User: The target is a MIP18 family-like domain-containing protein from the Methanomada group: MSEELALAVKDAVSVVNDPHMGVSIVDMGIVQSIAIEGSTAELVIKPTNPGCMSVTRIAAQAKAEALKVEGIDKVKIIIEGHVMADSLNEMLNRD

The starting design is a nanobody: EVQLVESGGGLVQPGGSLTLSCAASGSTSNILAMAWYRQAPGKKRELVADIDWLGLIIYMDSVKGRFTISRDNAKNSVYLQMNSLRAEDTAVYYCAALAIIGKGSVEYHWGQGTLVTVSS

The predicted pose of the binder on its target:
């Protein structure tokens, strides 16, 4: 069940491309992990560099795509490795 | 709800310039990014430029160096300065806002669009 949901979330977020590279954020390794707790998916996103200009858009689009998955009611985003990570994590995870 | 109003479109000759404006109103405190998209006849809507709430900016490659996106936080507005316009820039330009809404969901909000025609 959780493994099936994690794969579904991974497939759903794979449509999100890095706008500079035009490559899936999953194929680039930017989505570091996906964990499922009940109906909540937790996505760890690590951009390729600490000053990534696309991080907000990438994370927001990944959140939107993950929420489309049947069985997922909430998505938590954890940004790692960005100079603005604390602010991003506060903003992206507002209820 | 977020409401977006675009302005500044029009007819211009190749090599000319235009400035597009987009004002956001309503529930603007949760806007993560504002962007310009465009859609030419028979093509899919494509991102042109994006500026997020931290000031980080993205451009599509074909407009880089010709277009400049900027933001006025006090007016909740974004602008697109378009220089060295080409016939292939002809499209309806849409303002978009990416916002967090209830229960942490993320939604795009779209303006009605403004037509830019580049033709001699």
């Amino acid at each position: 069940m959780s493994e099936e949901l994690a794969l579904a979330v991974k497939d759903a977020v794979s449509v999100v491309n890095d706008p500079h590279m035009g490559v899936s954020i999953v194929d680039m390794g930017i989505v570091q992990s996906i964990a499922i707790e009940g109906s909540t998916a937790e996505l760890v996103i690590k951009p390729t560099n600490p000053g990534c200009m696309s991080v907000t858009r990438i994370a927001a689009q990944a959140k939107a795509e993950a929420l489309k998955v049947e069985g997922i009611d909430k998505v938590k985003i954890i940004i790692e490795g960005h100079v603005m990570a604390d602010s991003l994590n506060e903003m992206l995870n507002r209820d | 709800e977020v409401q977006l109003v675009e302005s500044g479109g029009g007819l211009v000759q190749p090599g000319g310039s235009l400035t597009l404006s987009c004002a956001a109103s309503g529930s603007t405190s949760n806007i993560l990014a504002m962007a310009w998209y465009r859609q030419a006849p028979g093509k899919k809507r494509e991102l042109v430029a994006d500026i997020d709430w931290l000031g980080l900016i993205i451009y599509m490659d074909s407009v880089k160096g010709r277009f400049t996106i900027s933001r006025d936080n006090a007016k909740n507005s974004v602008y697109l300065q378009m220089n060295s316009l080409r016939a292939e820039d002809t499209a309806v330009y849409y303002c978009a806002a990416l916002a967090i809404i209830g229960k942490g969901s993320v939604e795009y909000h779209w303006g009605q669009g403004t037509l830019v025609t580049v033709s001699s």

How does it sit on the target?

Model: All structures and binding outcomes here are computed predictions, not measurements. Numbering is sequential along each chain, with no antibody scheme.

The nanobody covers a largely helical surface. Its L32 in CDR1, W53 and L54 in CDR2, and I100 in CDR3 share a mostly nonpolar patch formed by target M84, S87, L88, M91 and L92. Elsewhere in CDR2, D52 hydrogen-bonds to target T56, L56 meets target M53, and I58 lies against target S54 and R57. In CDR3, V106 rests on target A60, and the G104 backbone hydrogen-bonds to target K63.

User: Would G104E bind less well than this starting template?

Model: Yes, it is predicted to bind less well. Glycine may allow a loop shape that supports the bond to target K63, but the variant cannot be placed reliably, so that is an inference.

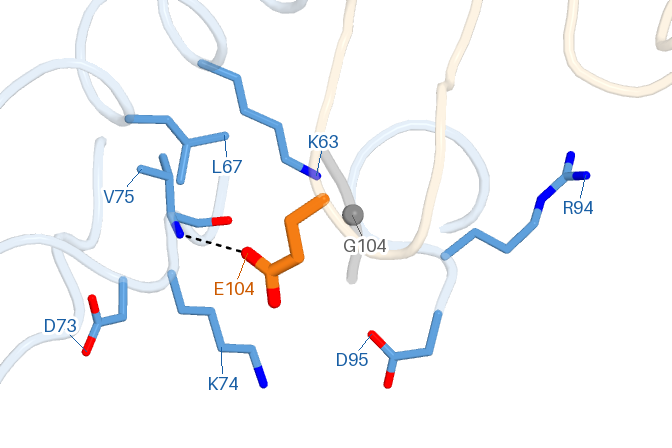
G104E near target K63, D73 and K74, with the old residue gray, the new one orange and target residues blue. Here and below, any dashes link polar atoms that lie close in one sampled model; the text counts only contacts that most of the models share.

User: If W53F were made, would binding suffer?

Model: No, predicted binding improves. Tryptophan touches target S87 and M91; phenylalanine keeps both and adds T56 and L88, while binder L32 gains target L92. The smaller ring seems to settle better between the helices. This variant becomes the template.

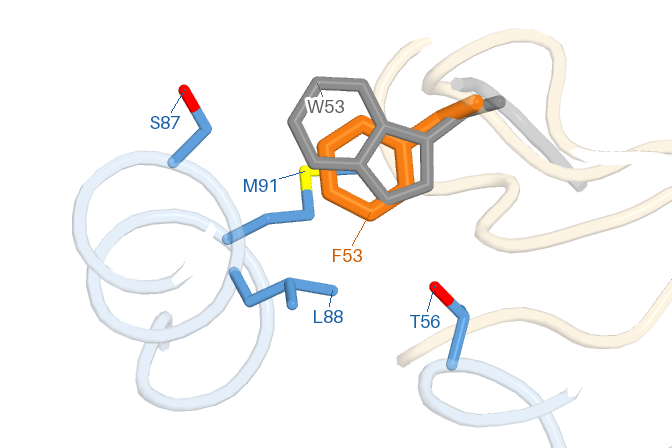
W53F among target T56, S87, L88 and M91.

User: Would F53N hurt the binder's grip?

Model: Yes, it greatly weakens the modelled grip. No dependable pose emerges, but a small polar amide probably cannot replace the ring's packing against target L88 and M91.

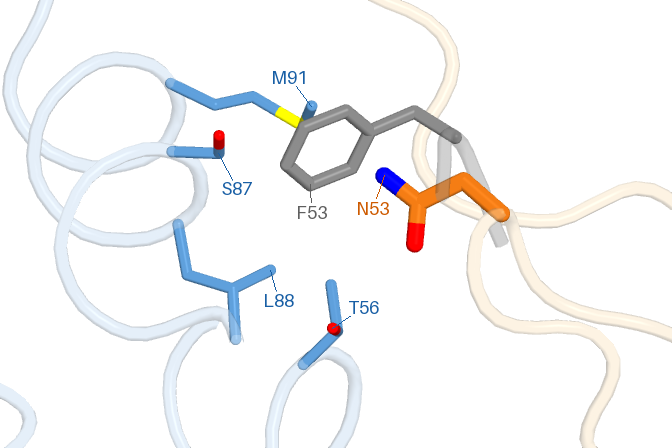
F53N beside target T56, S87, L88 and M91.

User: With S29Q, should we expect an improvement?

Model: No, expect no meaningful change. This CDR1 serine only grazes target M91 and R94. Glutamine gains a hydrogen bond to R94 involving the backbone, with no evident benefit, so the template keeps serine.

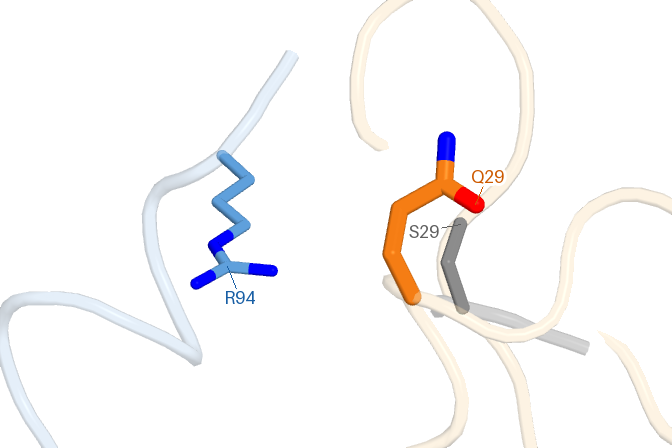
S29Q next to target R94.

User: Can you tell me whether F53H damages the interface?

Model: Yes, binding is predicted to suffer badly. Histidine keeps a ring but is smaller and more polar, which likely suits target L88 and M91 poorly. Its actual contacts are uncertain.

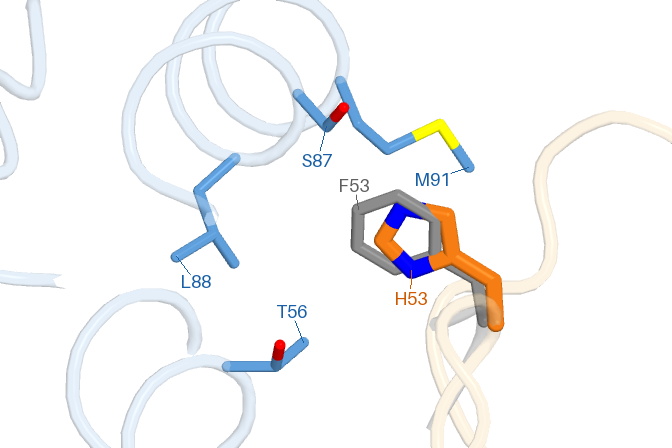
F53H laid onto the template's pose, with target T56, S87, L88 and M91.

User: Would A33T bind less well than the template?

Model: No, it is predicted to bind better. Alanine at this CDR1 position makes no consistent contact, whereas threonine reaches target T56, perhaps filling a small gap. Binder V106 also gains target A64. The edit joins the template.

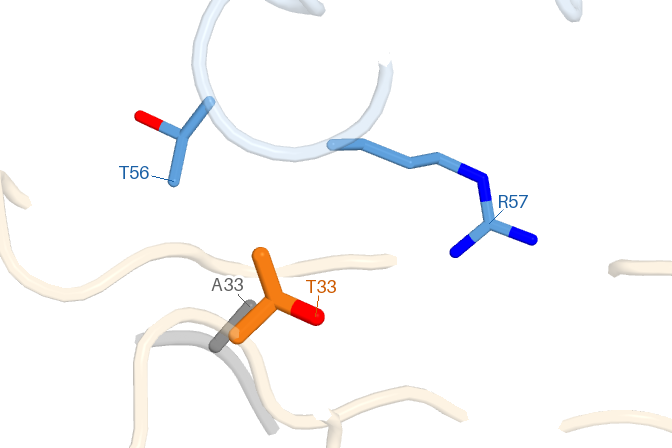
A33T beside target T56 and R57.

User: Would binding suffer with G104Y?

Model: Yes, computed binding falls sharply. Tyrosine lies against target D73 and K74, but the backbone bond to target K63 disappears, and binder I100 loses target L92. Accommodating the ring may pull CDR3 out of position.

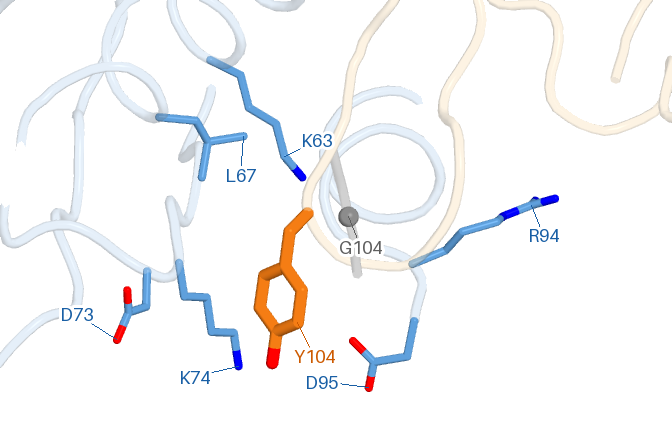
G104Y near target K63, L67, D73 and K74.

User: Would G104I hurt the grip?

Model: Yes, the predicted grip is far weaker. There is no trustworthy pose to inspect, but glutamate, tyrosine and isoleucine all fare worse despite their different chemistry. That suggests the loop needs glycine's small size or backbone freedom beside target K63.

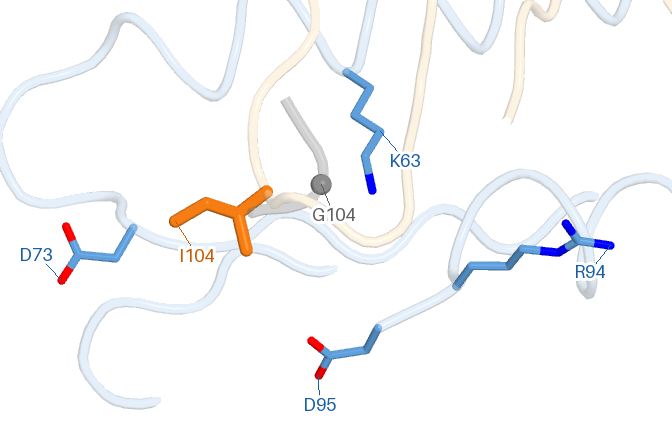
G104I with target K63, D73, R94 and D95.

User: Should we expect L56I to improve the binder?

Model: No, expect a large decline. Both side chains touch target M53 from CDR2, so the contacts do not explain it. Isoleucine branches closer to the backbone, which might fit awkwardly here.

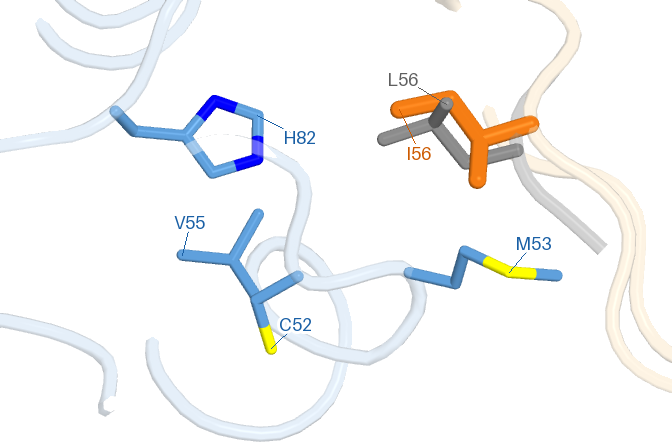
L56I near target C52, M53, V55 and H82.

User: Does L56M damage the interface?

Model: No, it is predicted to benefit binding. Methionine retains the contact with target M53 and extends to H82. Its flexible, unbranched chain plausibly reaches where leucine and isoleucine cannot. The template takes this edit.

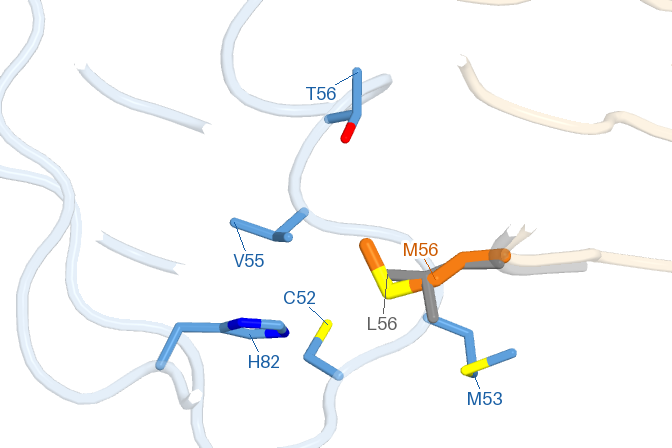
L56M near target M53, T56 and H82.

User: Would L98G bind less well than the template?

Model: Yes, far less well in the prediction. This CDR3 leucine rests on target A60, while glycine holds no stable contact. Binder N30 also loses its hydrogen bond to target R94, and binder Y108 shifts its bond with target Q61 to that residue's backbone. Binder D50 gains contact with target R57, but that apparently cannot offset the missing side chain.

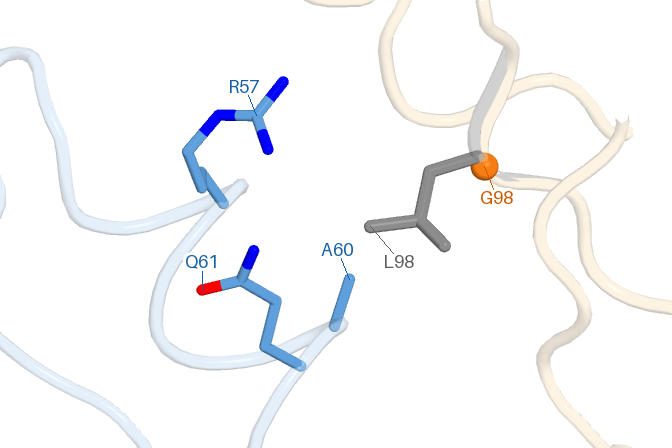
L98G beside target R57, A60 and Q61.

User: If I100F were made, would binding suffer?

Model: Yes, modelled binding suffers heavily. Isoleucine touches target L92 and R94, and phenylalanine adds M91 to these. However, binder V106 loses target A60 and K63, so the bulkier ring may gain its contact by displacing another part of CDR3.

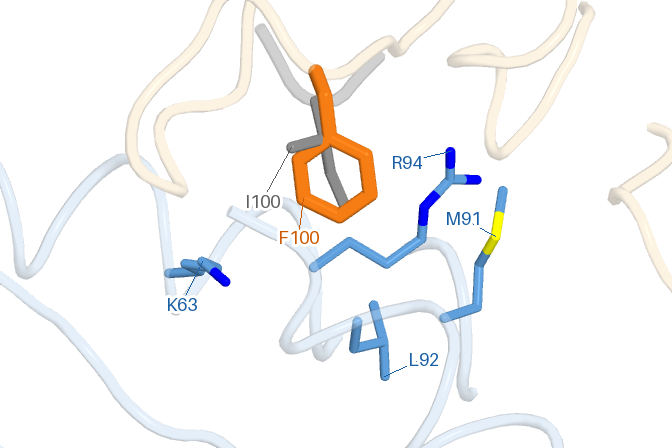
I100F among target K63, M91, L92 and R94.

User: Would L54E loosen the binder's hold?

Model: Yes, a much weaker hold is predicted. This CDR2 leucine nestles against target M84 and L88. The variant's placement is unresolved, but burying a charge against those nonpolar side chains is probably costly.

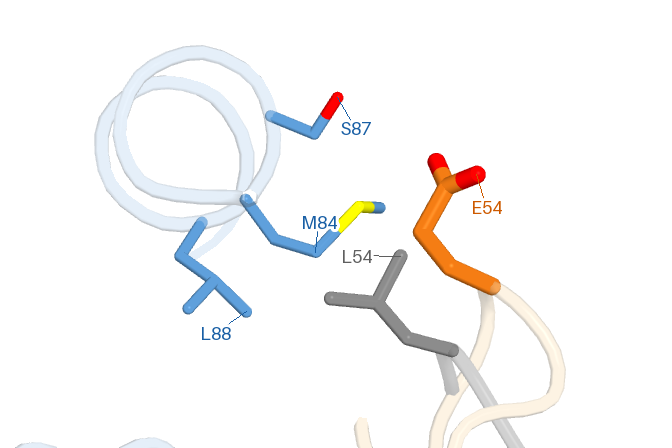
L54E with target M84, S87 and L88.

User: If we introduce I58D, should we expect the binder to improve?

Model: Yes, improvement is expected. In the template, isoleucine touches target P19 and S54. Aspartate keeps S54, meets and hydrogen-bonds to target H20, and forms a salt bridge with target R57. Binder D50 also gains contact with R57, and binder M60 with target P19 and H20, although binder Y37 loses its hydrogen bond to R57. The negative charge likely helps because it has polar and positive partners here. This edit is carried forward.

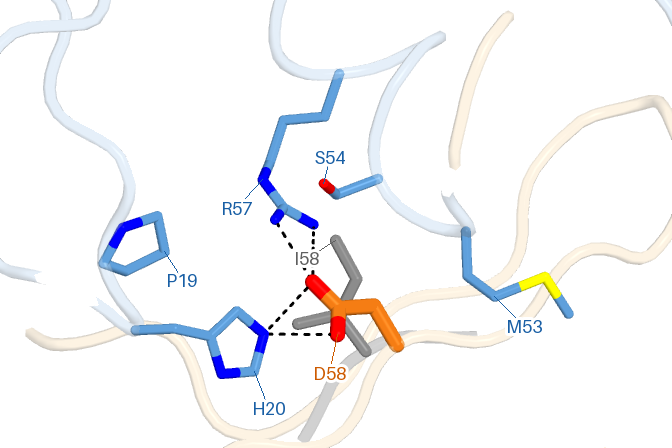
I58D among target P19, H20, S54 and R57.

User: Can you tell me whether L98K damages the interface?

Model: Yes, predicted binding drops steeply. Leucine now lies against target R57 and A60. The lysine variant has no reliable pose, but it would presumably bring positive charge near that arginine. Together with the glycine result, this suggests a need for nonpolar bulk.

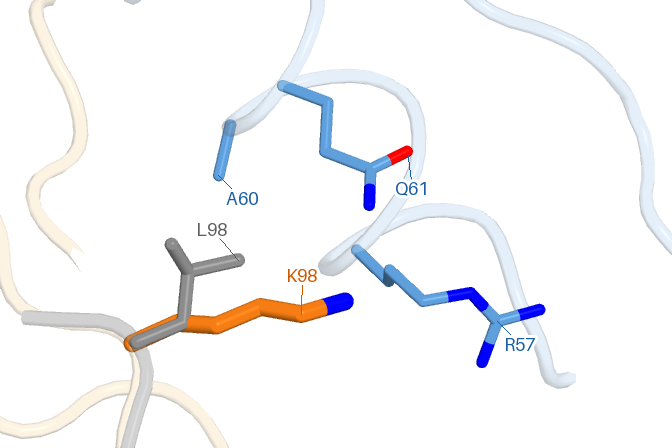
L98K laid onto the template's pose, with target R57, A60 and Q61.

User: Would Y59M bind less well than the template?

Model: No, it is predicted to bind about as well. Either residue at this CDR2 position only brushes target H20, which probably explains the indifference. The template keeps tyrosine.

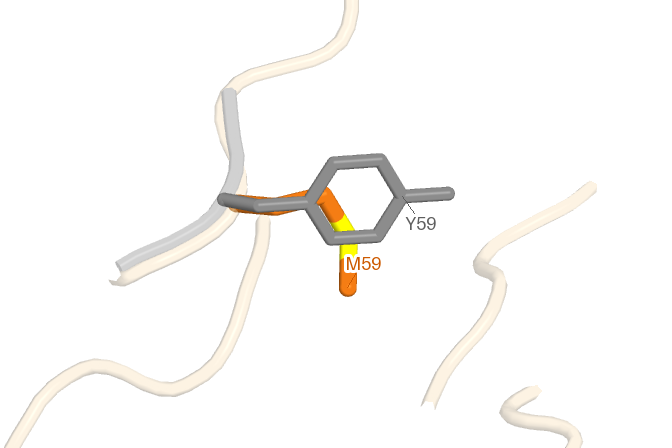
Y59M, with no target residue close enough to be drawn.

User: Which design comes out best overall?

Model: The A33T+W53F+L56M+I58D variant, which is predicted to bind far better than the start and has a confidently modelled interface: EVQLVESGGGLVQPGGSLTLSCAASGSTSNILTMAWYRQAPGKKRELVADIDFLGMIDYMDSVKGRFTISRDNAKNSVYLQMNSLRAEDTAVYYCAALAIIGKGSVEYHWGQGTLVTVSS

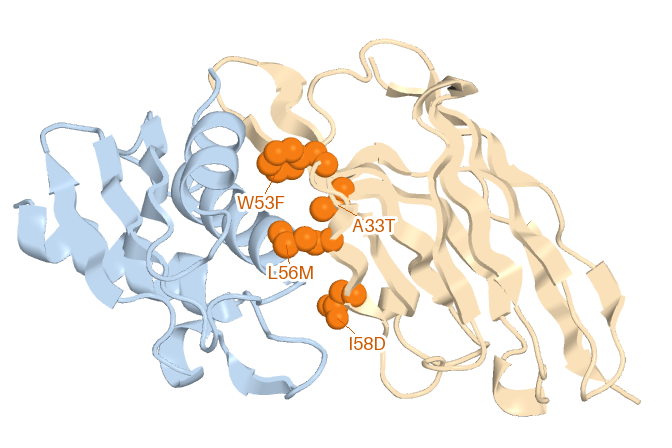
The final complex, with the target pale blue, the binder pale orange and side chains that differ from the start as orange spheres.

User: What does this target want from a binder?

Model: The predictions favor well-fitted nonpolar side chains over target M84, L88, M91 and L92, supplied by binder L32, F53, L54 and I100. Along the helix bearing target T56 and A60, they favor threonine at binder 33 and leucine at 98, alongside binder V106. Flexible methionine at binder 56 reaches target M53 and H82.

Negative charge is favored near target H20 and R57: binder D58 engages both, and binder D50 also forms a salt bridge with R57. Glycine at binder 104 preserves the backbone bond to target K63. Binder N30, D52 and Y108 hydrogen-bond to target R94, T56 and Q61 respectively, though no variant tests them directly.

The predictions argue against small polar residues at binder 53, glutamate at 54, isoleucine at 56, glycine or lysine at 98, phenylalanine at 100 and added bulk at 104. The edits at peripheral binder positions 29 and 59 make little difference.